A binding site that mixes oily and charged groups poses a double problem: the binder must cover the nonpolar surface while finding partners for the polar atoms it buries. The target here, a YfhH family protein from Salibacterium aidingense, offers such a site, with tryptophan and leucine on its helices, acidic and basic side chains nearby, and loops whose backbone can form hydrogen bonds.

Target sequence: MKKKYSQMTEQELWEELADVNEKSKKAEQLGNPSEFAVYEQKRIMAEAYLLNPDDFMSGQRYSLKQEAGTFFVKYYNGVFAWGYREQSDKLEALPISLLGSITPSSI

The binder is a nanobody of 114 residues, numbered sequentially along the chain rather than by an antibody convention.

Starting sequence: QVQLVESGGGLVQVGGSLRLSCVVSGSAFYVSTIGWYRQAPGKRREMVADIDSYGGTNYAGSVKGRFTISRDNAKKTSYLQMNNVKPEDTGVYYCRLSHRLDDWGQGTQVTVSS

Structure prediction before any mutation:
């Protein structure tokens, strides 16, 4: 009985996020890195669907939550931000839940 | 769309304390980083502090050790506790989702007097 996150209500997504966080914590405590990685990816996607892409800004540079560096967003498609990592001309997509704070593009 | 409403500003004497509140409508609060920003007359708006959804905090150097940011998930509220205030803390204070830094509202005025 596996419903796609894009088809879940907000309440279903909150319940899923709570369940995933609990399972991620258990996998970490038991030293199961493969299972931990699965639940971390689920957390990232569930959080993306709890955010609203319309609250993010195109043409802005964002810090990244899980790594050093920044990401320049050209446009959004659903819960994905399409853009470029620093010093890259490769168009990539990231879930909006991985975008951190807007970084000053200049100052 | 999410709305953020600042309150708690006012007149405070140098060395005093004041707590600002930011009430956020909508459940995006729980998965977002909340930032506090300020703007003094004739100056650029600057980041003061932010707090992520897991409670991690960052502070501007000018306020570190004096200001504390927090969040209360039950009330969908972020607080900025301002202690040992200085004249340079005077300005309009705003809160925003840190991934969206436009549509600045009225903010809440903090005025530090001697």
């Amino acid at each position: 009985m596996k419903k796609k996150y894009s088809q879940m209500t907000e309440q279903e997504l909150w319940e899923e996020l709570a369940d995933v966080n609990e399972k991620s914590k258990k996998a970490e405590q038991l030293g199961n890195p493969s299972e931990f990685a699965v639940y971390e990816q689920k957390r990232i996607m569930a959080e993306a669907y709890l955010l609203n892409p319309d609250d993010f800004m195109s043409g802005q540079r964002y810090s990244l939550k899980q790594e050093a560096g920044t990401f320049f967003v050209k446009y959004y498609n659903g819960v994905f931000a399409w853009g470029y990592r620093e010093q890259s001309d490769k168009l990539e997509a990231l879930p909006i839940s991985l975008l951190g704070s807007i970084t000053p593009s200049s100052i | 769309q999410v709305q953020l409403v600042e309150s708690g500003g006012g007149l405070v004497q140098v060395g005093g304390s004041l707590r600002l509140s930011c009430v956020v409508s909508g459940s995006a609060f729980y998965v977002s980083t909340i930032g506090w920003y300020r703007q003094a007359p004739g100056k650029r708006r600057e980041m003061v502090a932010d707090i992520d959804s897991y409670g991690g905090t960052n502070y501007a150097g000018s306020v570190k050790g004096r200001f504390t940011i927090s969040r209360d998930n039950a009330k969908k509220t972020s607080y900025l506790q301002m202690n040992n205030v200085k004249p340079e803390d005077t300005g309009v204070y705003y809160c925003r989702l840190s991934h969206r830094l436009d549509d600045w509202g009225q903010g809440t005025q903090v005025t530090v007097s001697s």

All structures and effects on binding described here are computed, not measured. Each mutant is made from, and compared with, the best design so far, called the working design.

At the outset, the binder's CDR1 loop lies against the target's helices, with Ser27 at Glu10, Tyr30 at Trp14, and Val31 at Glu47, Leu50 and Leu51. In CDR2, Tyr54 hydrogen-bonds to the target's Arg43 and Glu47. In CDR3, residues 98 to 102 meet the target around Asp55, Tyr62 and Ile102.

The first mutant, Ser27→Arg with Leu101→Asn, is predicted to bind worse. The arginine gives up serine's hydrogen bond to the target's Glu10 and reaches the backbone of Tyr49 and Leu50 instead. The polar asparagine loses leucine's nonpolar contact with the target's Ile102. The binder also docks differently, so neither local change can be blamed alone.

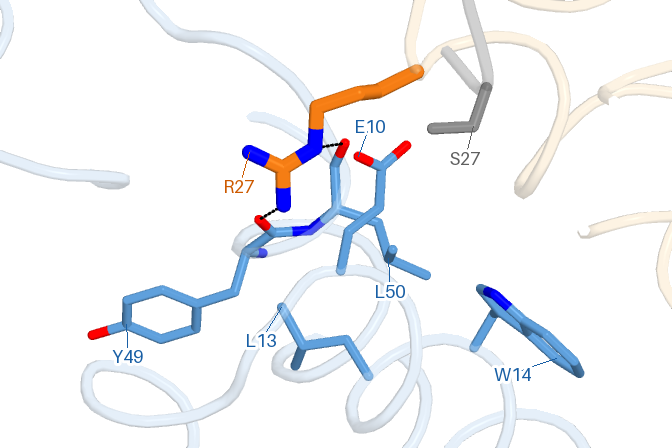
Ser27→Arg near the target's Glu10, Trp14, Tyr49 and Leu50, with the old side chain gray, the new one orange and target residues blue. Here and below, any dashes link polar atoms that lie close in one sampled model; the discussion ignores those that don't recur across predictions.

Ser27→Thr, Tyr54→Asn and Ser98→Gly together rank better. Threonine keeps the hydrogen bond to the target's Glu10 and now rests against Trp14, a plausible use of its extra methyl group. Asn54 only grazes the target's Arg43 and Glu47. Gly98 gives up the side-chain contacts with the target's Ser101 but keeps the backbone hydrogen bond to Ile102. These losses make the gain hard to explain from contacts alone. All three mutations enter the working design.

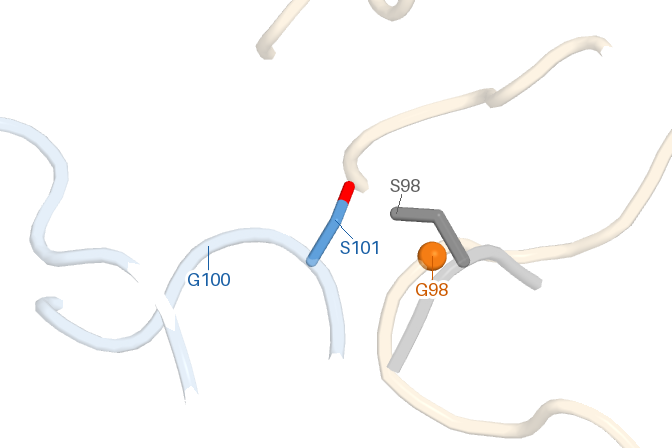
Ser98→Gly beside the target's Gly100 and Ser101.

With Tyr30→Leu, Thr33→Arg and Arg100→Asn, predicted binding is greatly reduced, and no reliable complex emerges. The mutations remove an aromatic ring from the target's Trp14, put a long cation near its Lys65, and shorten the side chain that reached its Asp54 backbone and Asp55. Any of these could be costly.

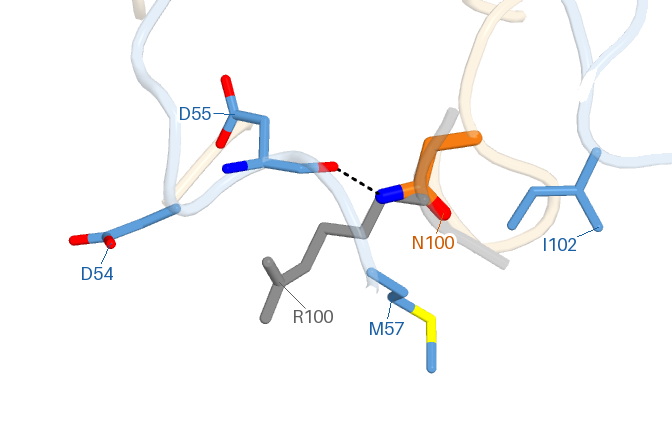
Arg100→Asn with the target's Asp54, Asp55, Met57 and Ile102.

The pair Asp52→Phe and Arg100→Gly ranks far worse. Where aspartate only brushed the target's Lys65, phenylalanine lies against Leu64, Lys65 and Gly100, and the binder's Thr33 and Tyr37 gain contacts too. Glycine, however, loses arginine's hold on the target's Asp54 and Asp55. Added contacts evidently need not compensate for losing charged groups that complement their neighbors.

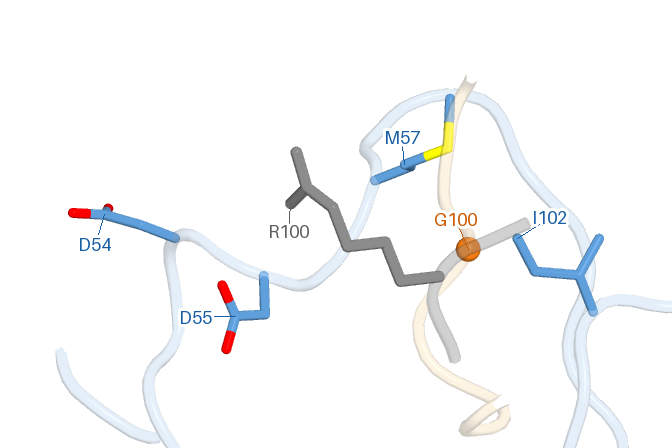
Arg100→Gly near the target's Asp54, Asp55, Met57 and Ile102.

Combining His99→Phe, Arg100→Tyr and Leu101→Ile in CDR3 gives much weaker predicted binding, with no dependable pose. In the working design, His99 nestles against the target's Asp55, Phe56 and Tyr62, and its backbone hydrogen-bonds to Tyr62. Phenylalanine keeps a ring but lacks the polar nitrogens, while tyrosine removes the positive charge next door. Both may suit this acidic patch poorly.

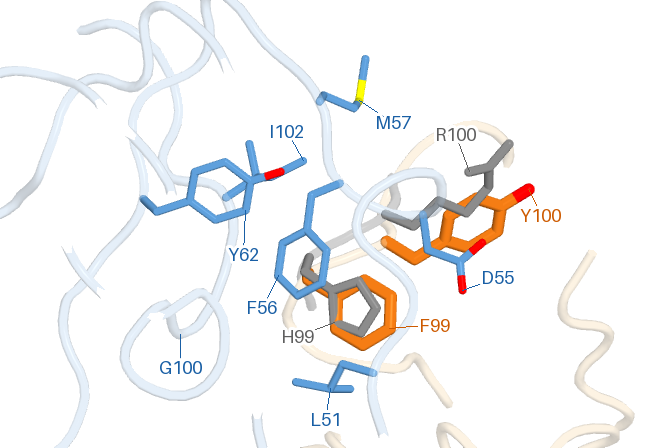
His99→Phe and Arg100→Tyr among the target's Asp55, Phe56, Met57 and Tyr62.

Val31→Ile with Leu101→Asn is predicted to bind worse. Isoleucine keeps valine's contacts with the target's Trp14, Leu50 and Leu51, and adds Glu47 and a backbone hydrogen bond to Lys65. Asn101 again fails to cover the target's Ile102, and the binder's Thr27 and Arg100 lose their hydrogen bonds to Glu10 and Asp54. Both mutants carrying Asn101 fall behind, suggesting that a short amide fits poorly here.

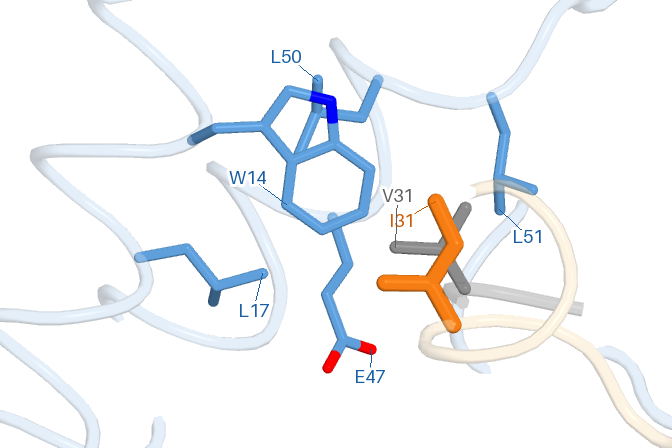
Val31→Ile beside the target's Trp14, Glu47, Leu50 and Leu51.

Thr33→Glu, His99→Val and Leu101→Ile rank far worse, and the binder cannot be placed with confidence. Valine has no ring to lay against the target's Phe56 and Tyr62. Glutamate brings a charge where threonine made only glancing contact, and isoleucine reshapes the contact with the target's Ile102. Their separate effects are unknown.

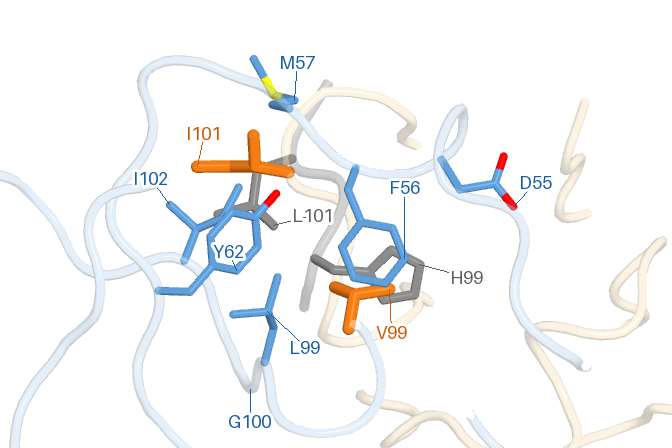
His99→Val and Leu101→Ile near the target's Phe56, Met57, Tyr62 and Ile102.

Predicted binding drops sharply for Thr27→Phe, Gly98→Tyr and Arg100→Tyr, which yield no trustworthy structure. Phenylalanine cannot replace threonine's hydrogen bond to the target's Glu10, and Tyr100 offers no charge to Asp55. A ring at position 98 may also crowd the close backbone pairing with the target's Ile102.

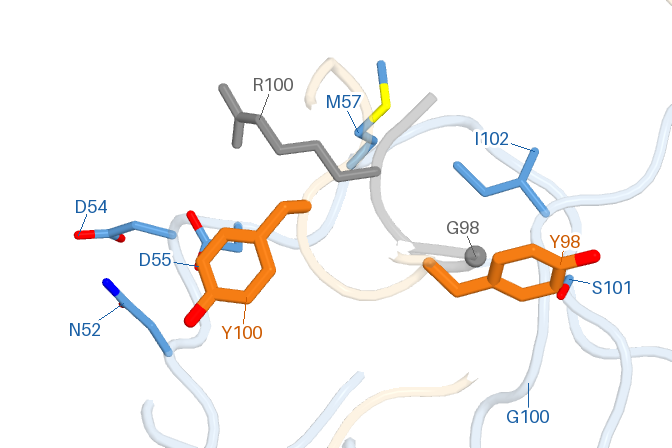
Arg100→Tyr and Gly98→Tyr, laid onto the earlier design's pose, near the target's Asp54, Asp55, Ser101 and Ile102.

Gly98→Asn with Leu101→Arg ranks far worse. Locally little looks amiss: asparagine keeps the backbone bond to the target's Ile102 and touches Ser101, while arginine lies along Met57 and Ile102. But the pose shifts. Despite new contacts in CDR1, the binder's Val31 leaves Trp14, and its Asp50 and Arg100 lose hydrogen bonds to the target's Ser101 and Asp54. A larger residue at 98 may displace the loop.

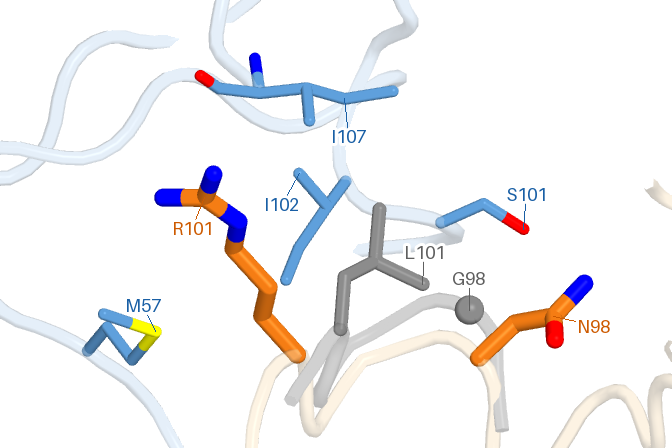
Leu101→Arg and Gly98→Asn with the target's Met57, Ser101, Ile102 and Ile107.

The mutant carrying Thr33→Tyr, Asn54→Trp and Leu101→Ile is predicted to bind much worse, and its placement is uncertain. Large rings replace two small residues that scarcely met the target. Sparse contact need not mean there is room to fill, though crowding here is only a guess.

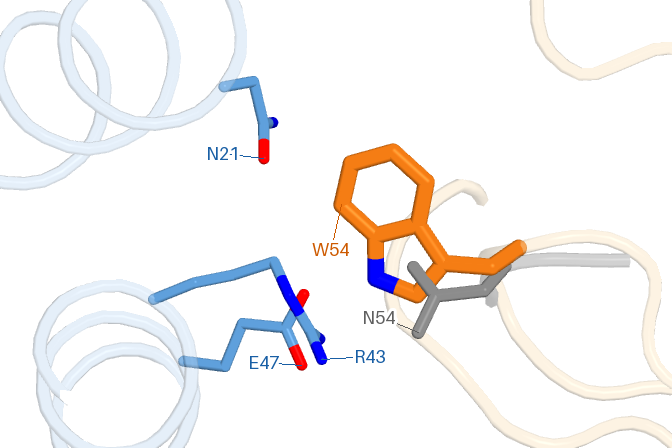
Asn54→Trp, laid onto the earlier design's pose, near the target's Asn21, Arg43 and Glu47.

Thr27→Ile, Asn54→Trp and Gly98→Glu also rank far worse. Tryptophan makes broad contact with the target's Glu40, Arg43, Ile44 and Gln66, and hydrogen-bonds to Glu47. Yet isoleucine cannot hydrogen-bond to the target's Glu10, and glutamate presses on its Ser101. As with Asn98, the binder's Val31 loses Trp14 and its Arg100 loses Asp54, hinting that a bigger side chain at 98 disturbs distant contacts.

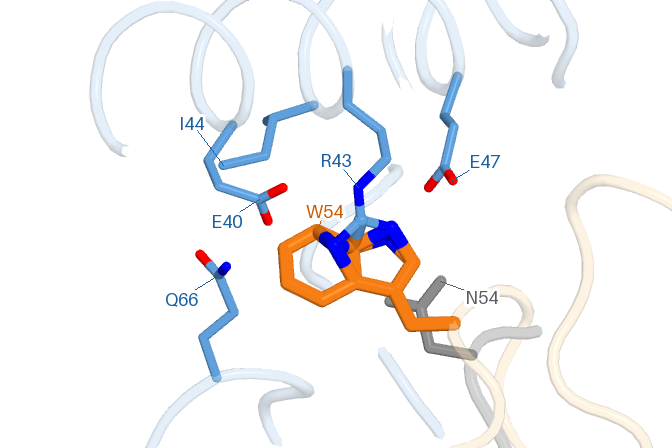
Asn54→Trp among the target's Glu40, Arg43, Ile44, Glu47 and Gln66.

Ser53→Ile and Asn54→Gly, both in CDR2, greatly reduce predicted binding. Isoleucine only skims the target's Glu47, and glycine makes no lasting contact. The lost contacts were faint and do not explain so large a drop. Removing polar groups from a charged neighborhood, or altering the loop's shape, might.

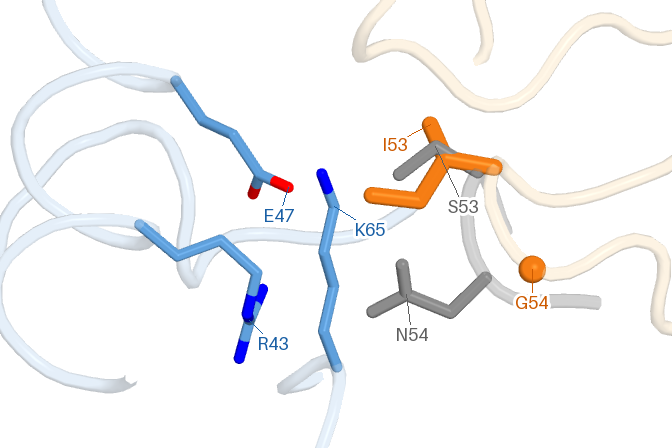
Ser53→Ile and Asn54→Gly near the target's Arg43, Glu47 and Lys65.

Gly98→Arg together with Arg100→Pro ranks far worse, with no credible docking. Position 98 gains bulk beside the backbone bond to the target's Ile102. Proline removes the side chain that served the target's Asp54 and Asp55, and restricts the loop's backbone. Moving the charge two positions evidently does not make up for these changes.

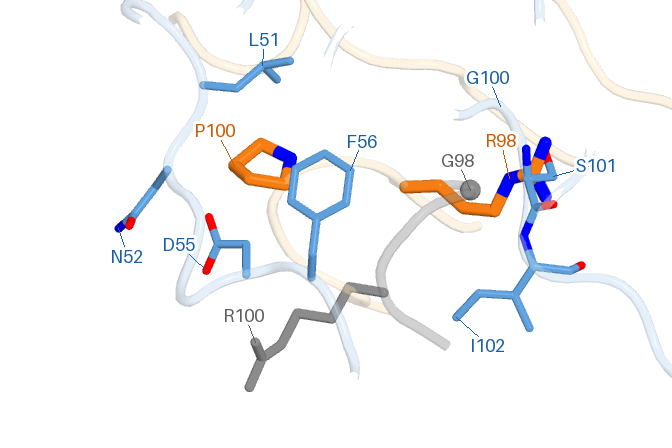
Arg100→Pro and Gly98→Arg, laid onto the earlier design's pose, near the target's Asp55, Phe56, Ser101 and Ile102.

For Val31→Thr, Asn54→Asp and Gly98→Pro, predicted binding is far weaker and no pose is well supported. Threonine puts a hydroxyl against the target's nonpolar Trp14, Leu50 and Leu51, and aspartate brings negative charge near its Glu47. Proline lacks an amide hydrogen and could upset the backbone pairing with the target's Ile102.

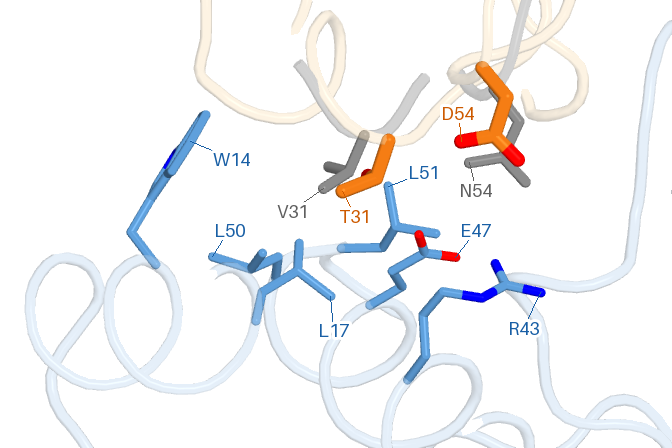
Val31→Thr and Asn54→Asp with the target's Trp14, Arg43, Glu47, Leu50 and Leu51.

Asn54→Tyr with Leu101→Arg is predicted to bind better. The restored tyrosine lies against the target's Arg43, Glu47, Lys65 and Gln66 and hydrogen-bonds to Glu47. Arginine keeps leucine's contact with the target's Ile102, adds Met57 and hydrogen-bonds to Gln60, so both its hydrocarbon stem and its polar tip find partners.

Elsewhere, the binder's Ser53 and Val31 backbone gain hydrogen bonds to Lys65, and Thr33 meets the target's Gly100. The binder's Arg100 loses its bond to Asp54 but forms a salt bridge with Asp55. Arg101 fared badly alongside Asn98, so its value seems to depend on its companions. Both mutations enter the working design.

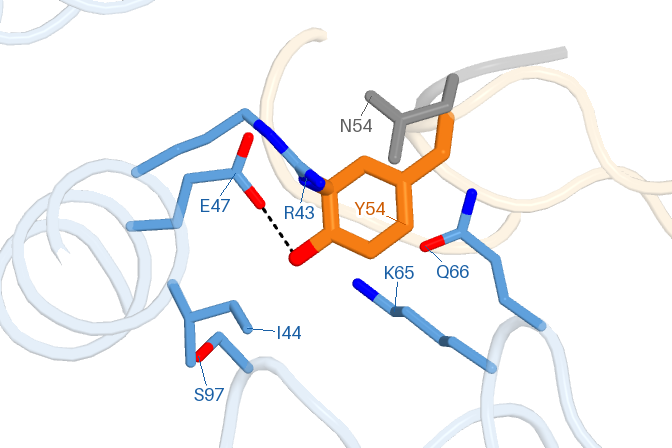
Asn54→Tyr among the target's Arg43, Glu47, Lys65 and Gln66.

Tyr54→Gln, His99→Phe and Arg101→Tyr rank far worse, without a convincing complex. The mutations take away the ring at the target's Arg43 and Glu47, the imidazole beside its Asp55, and the guanidinium that reached its Gln60. All three sites are well engaged, so any could account for the loss.

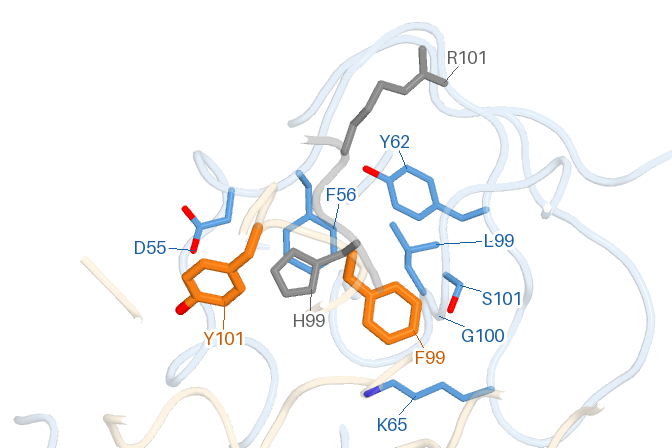
His99→Phe and Arg101→Tyr, laid onto the earlier design's pose, near the target's Asp55, Phe56, Tyr62 and Ser101.

Tyr30→Phe, Asp50→Gly and Arg100→Tyr are predicted to bind much worse, and the pose is unresolved. Phenylalanine could still cover the target's Trp14, but glycine cannot supply aspartate's hydrogen bond to its Ser101, nor tyrosine the salt bridge with Asp55. Those polar losses are the likelier causes.

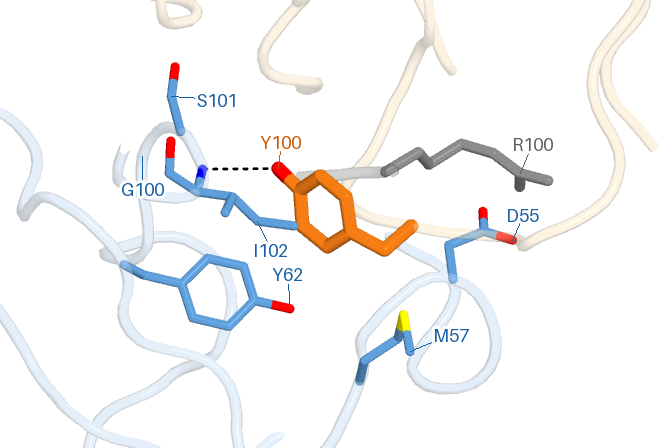
Arg100→Tyr near the target's Asp55, Met57, Tyr62 and Ile102.

The best design overall is therefore the working design with Tyr54 restored. It differs from the start by Ser27→Thr, Ser98→Gly and Leu101→Arg, ranks far better, and has a confidently predicted interface.

Final sequence: QVQLVESGGGLVQVGGSLRLSCVVSGTAFYVSTIGWYRQAPGKRREMVADIDSYGGTNYAGSVKGRFTISRDNAKKTSYLQMNNVKPEDTGVYYCRLGHRRDDWGQGTQVTVSS

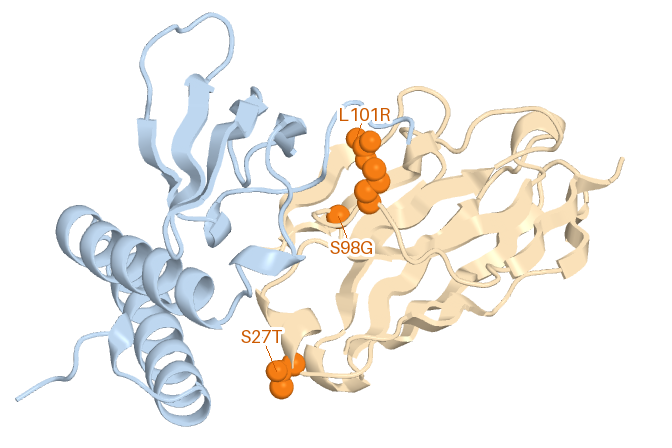
The whole final complex, with the target pale blue, the binder pale orange and side chains that differ from the start as orange spheres.

Because every mutant combines mutations, the preferences at single positions are inferences. On the target's helices, the predictions favor a small hydroxyl-bearing residue at binder position 27 for Glu10, an aromatic ring at 30 for Trp14, and a compact nonpolar side chain at 31 for Leu50 and Leu51. In CDR2 they favor tyrosine at 54 against Arg43 and Glu47, with Asp50 and Ser53 hydrogen-bonding to the target's Ser101 and Lys65. The binder's framework residues Tyr37, Arg45, Met47 and Trp104 hold the target's tail at Ser105 and Ile107.

In CDR3 the predictions favor glycine at 98 for backbone pairing with the target's Ile102, histidine at 99 against Phe56 and Tyr62, arginine at 100 for Asp55, and arginine at 101 spanning Met57, Ile102 and Gln60. They disfavor replacing His99 or Arg100, enlarging Thr33, removing the hydroxyl at 27, putting asparagine at 101, and placing anything larger than serine at 98.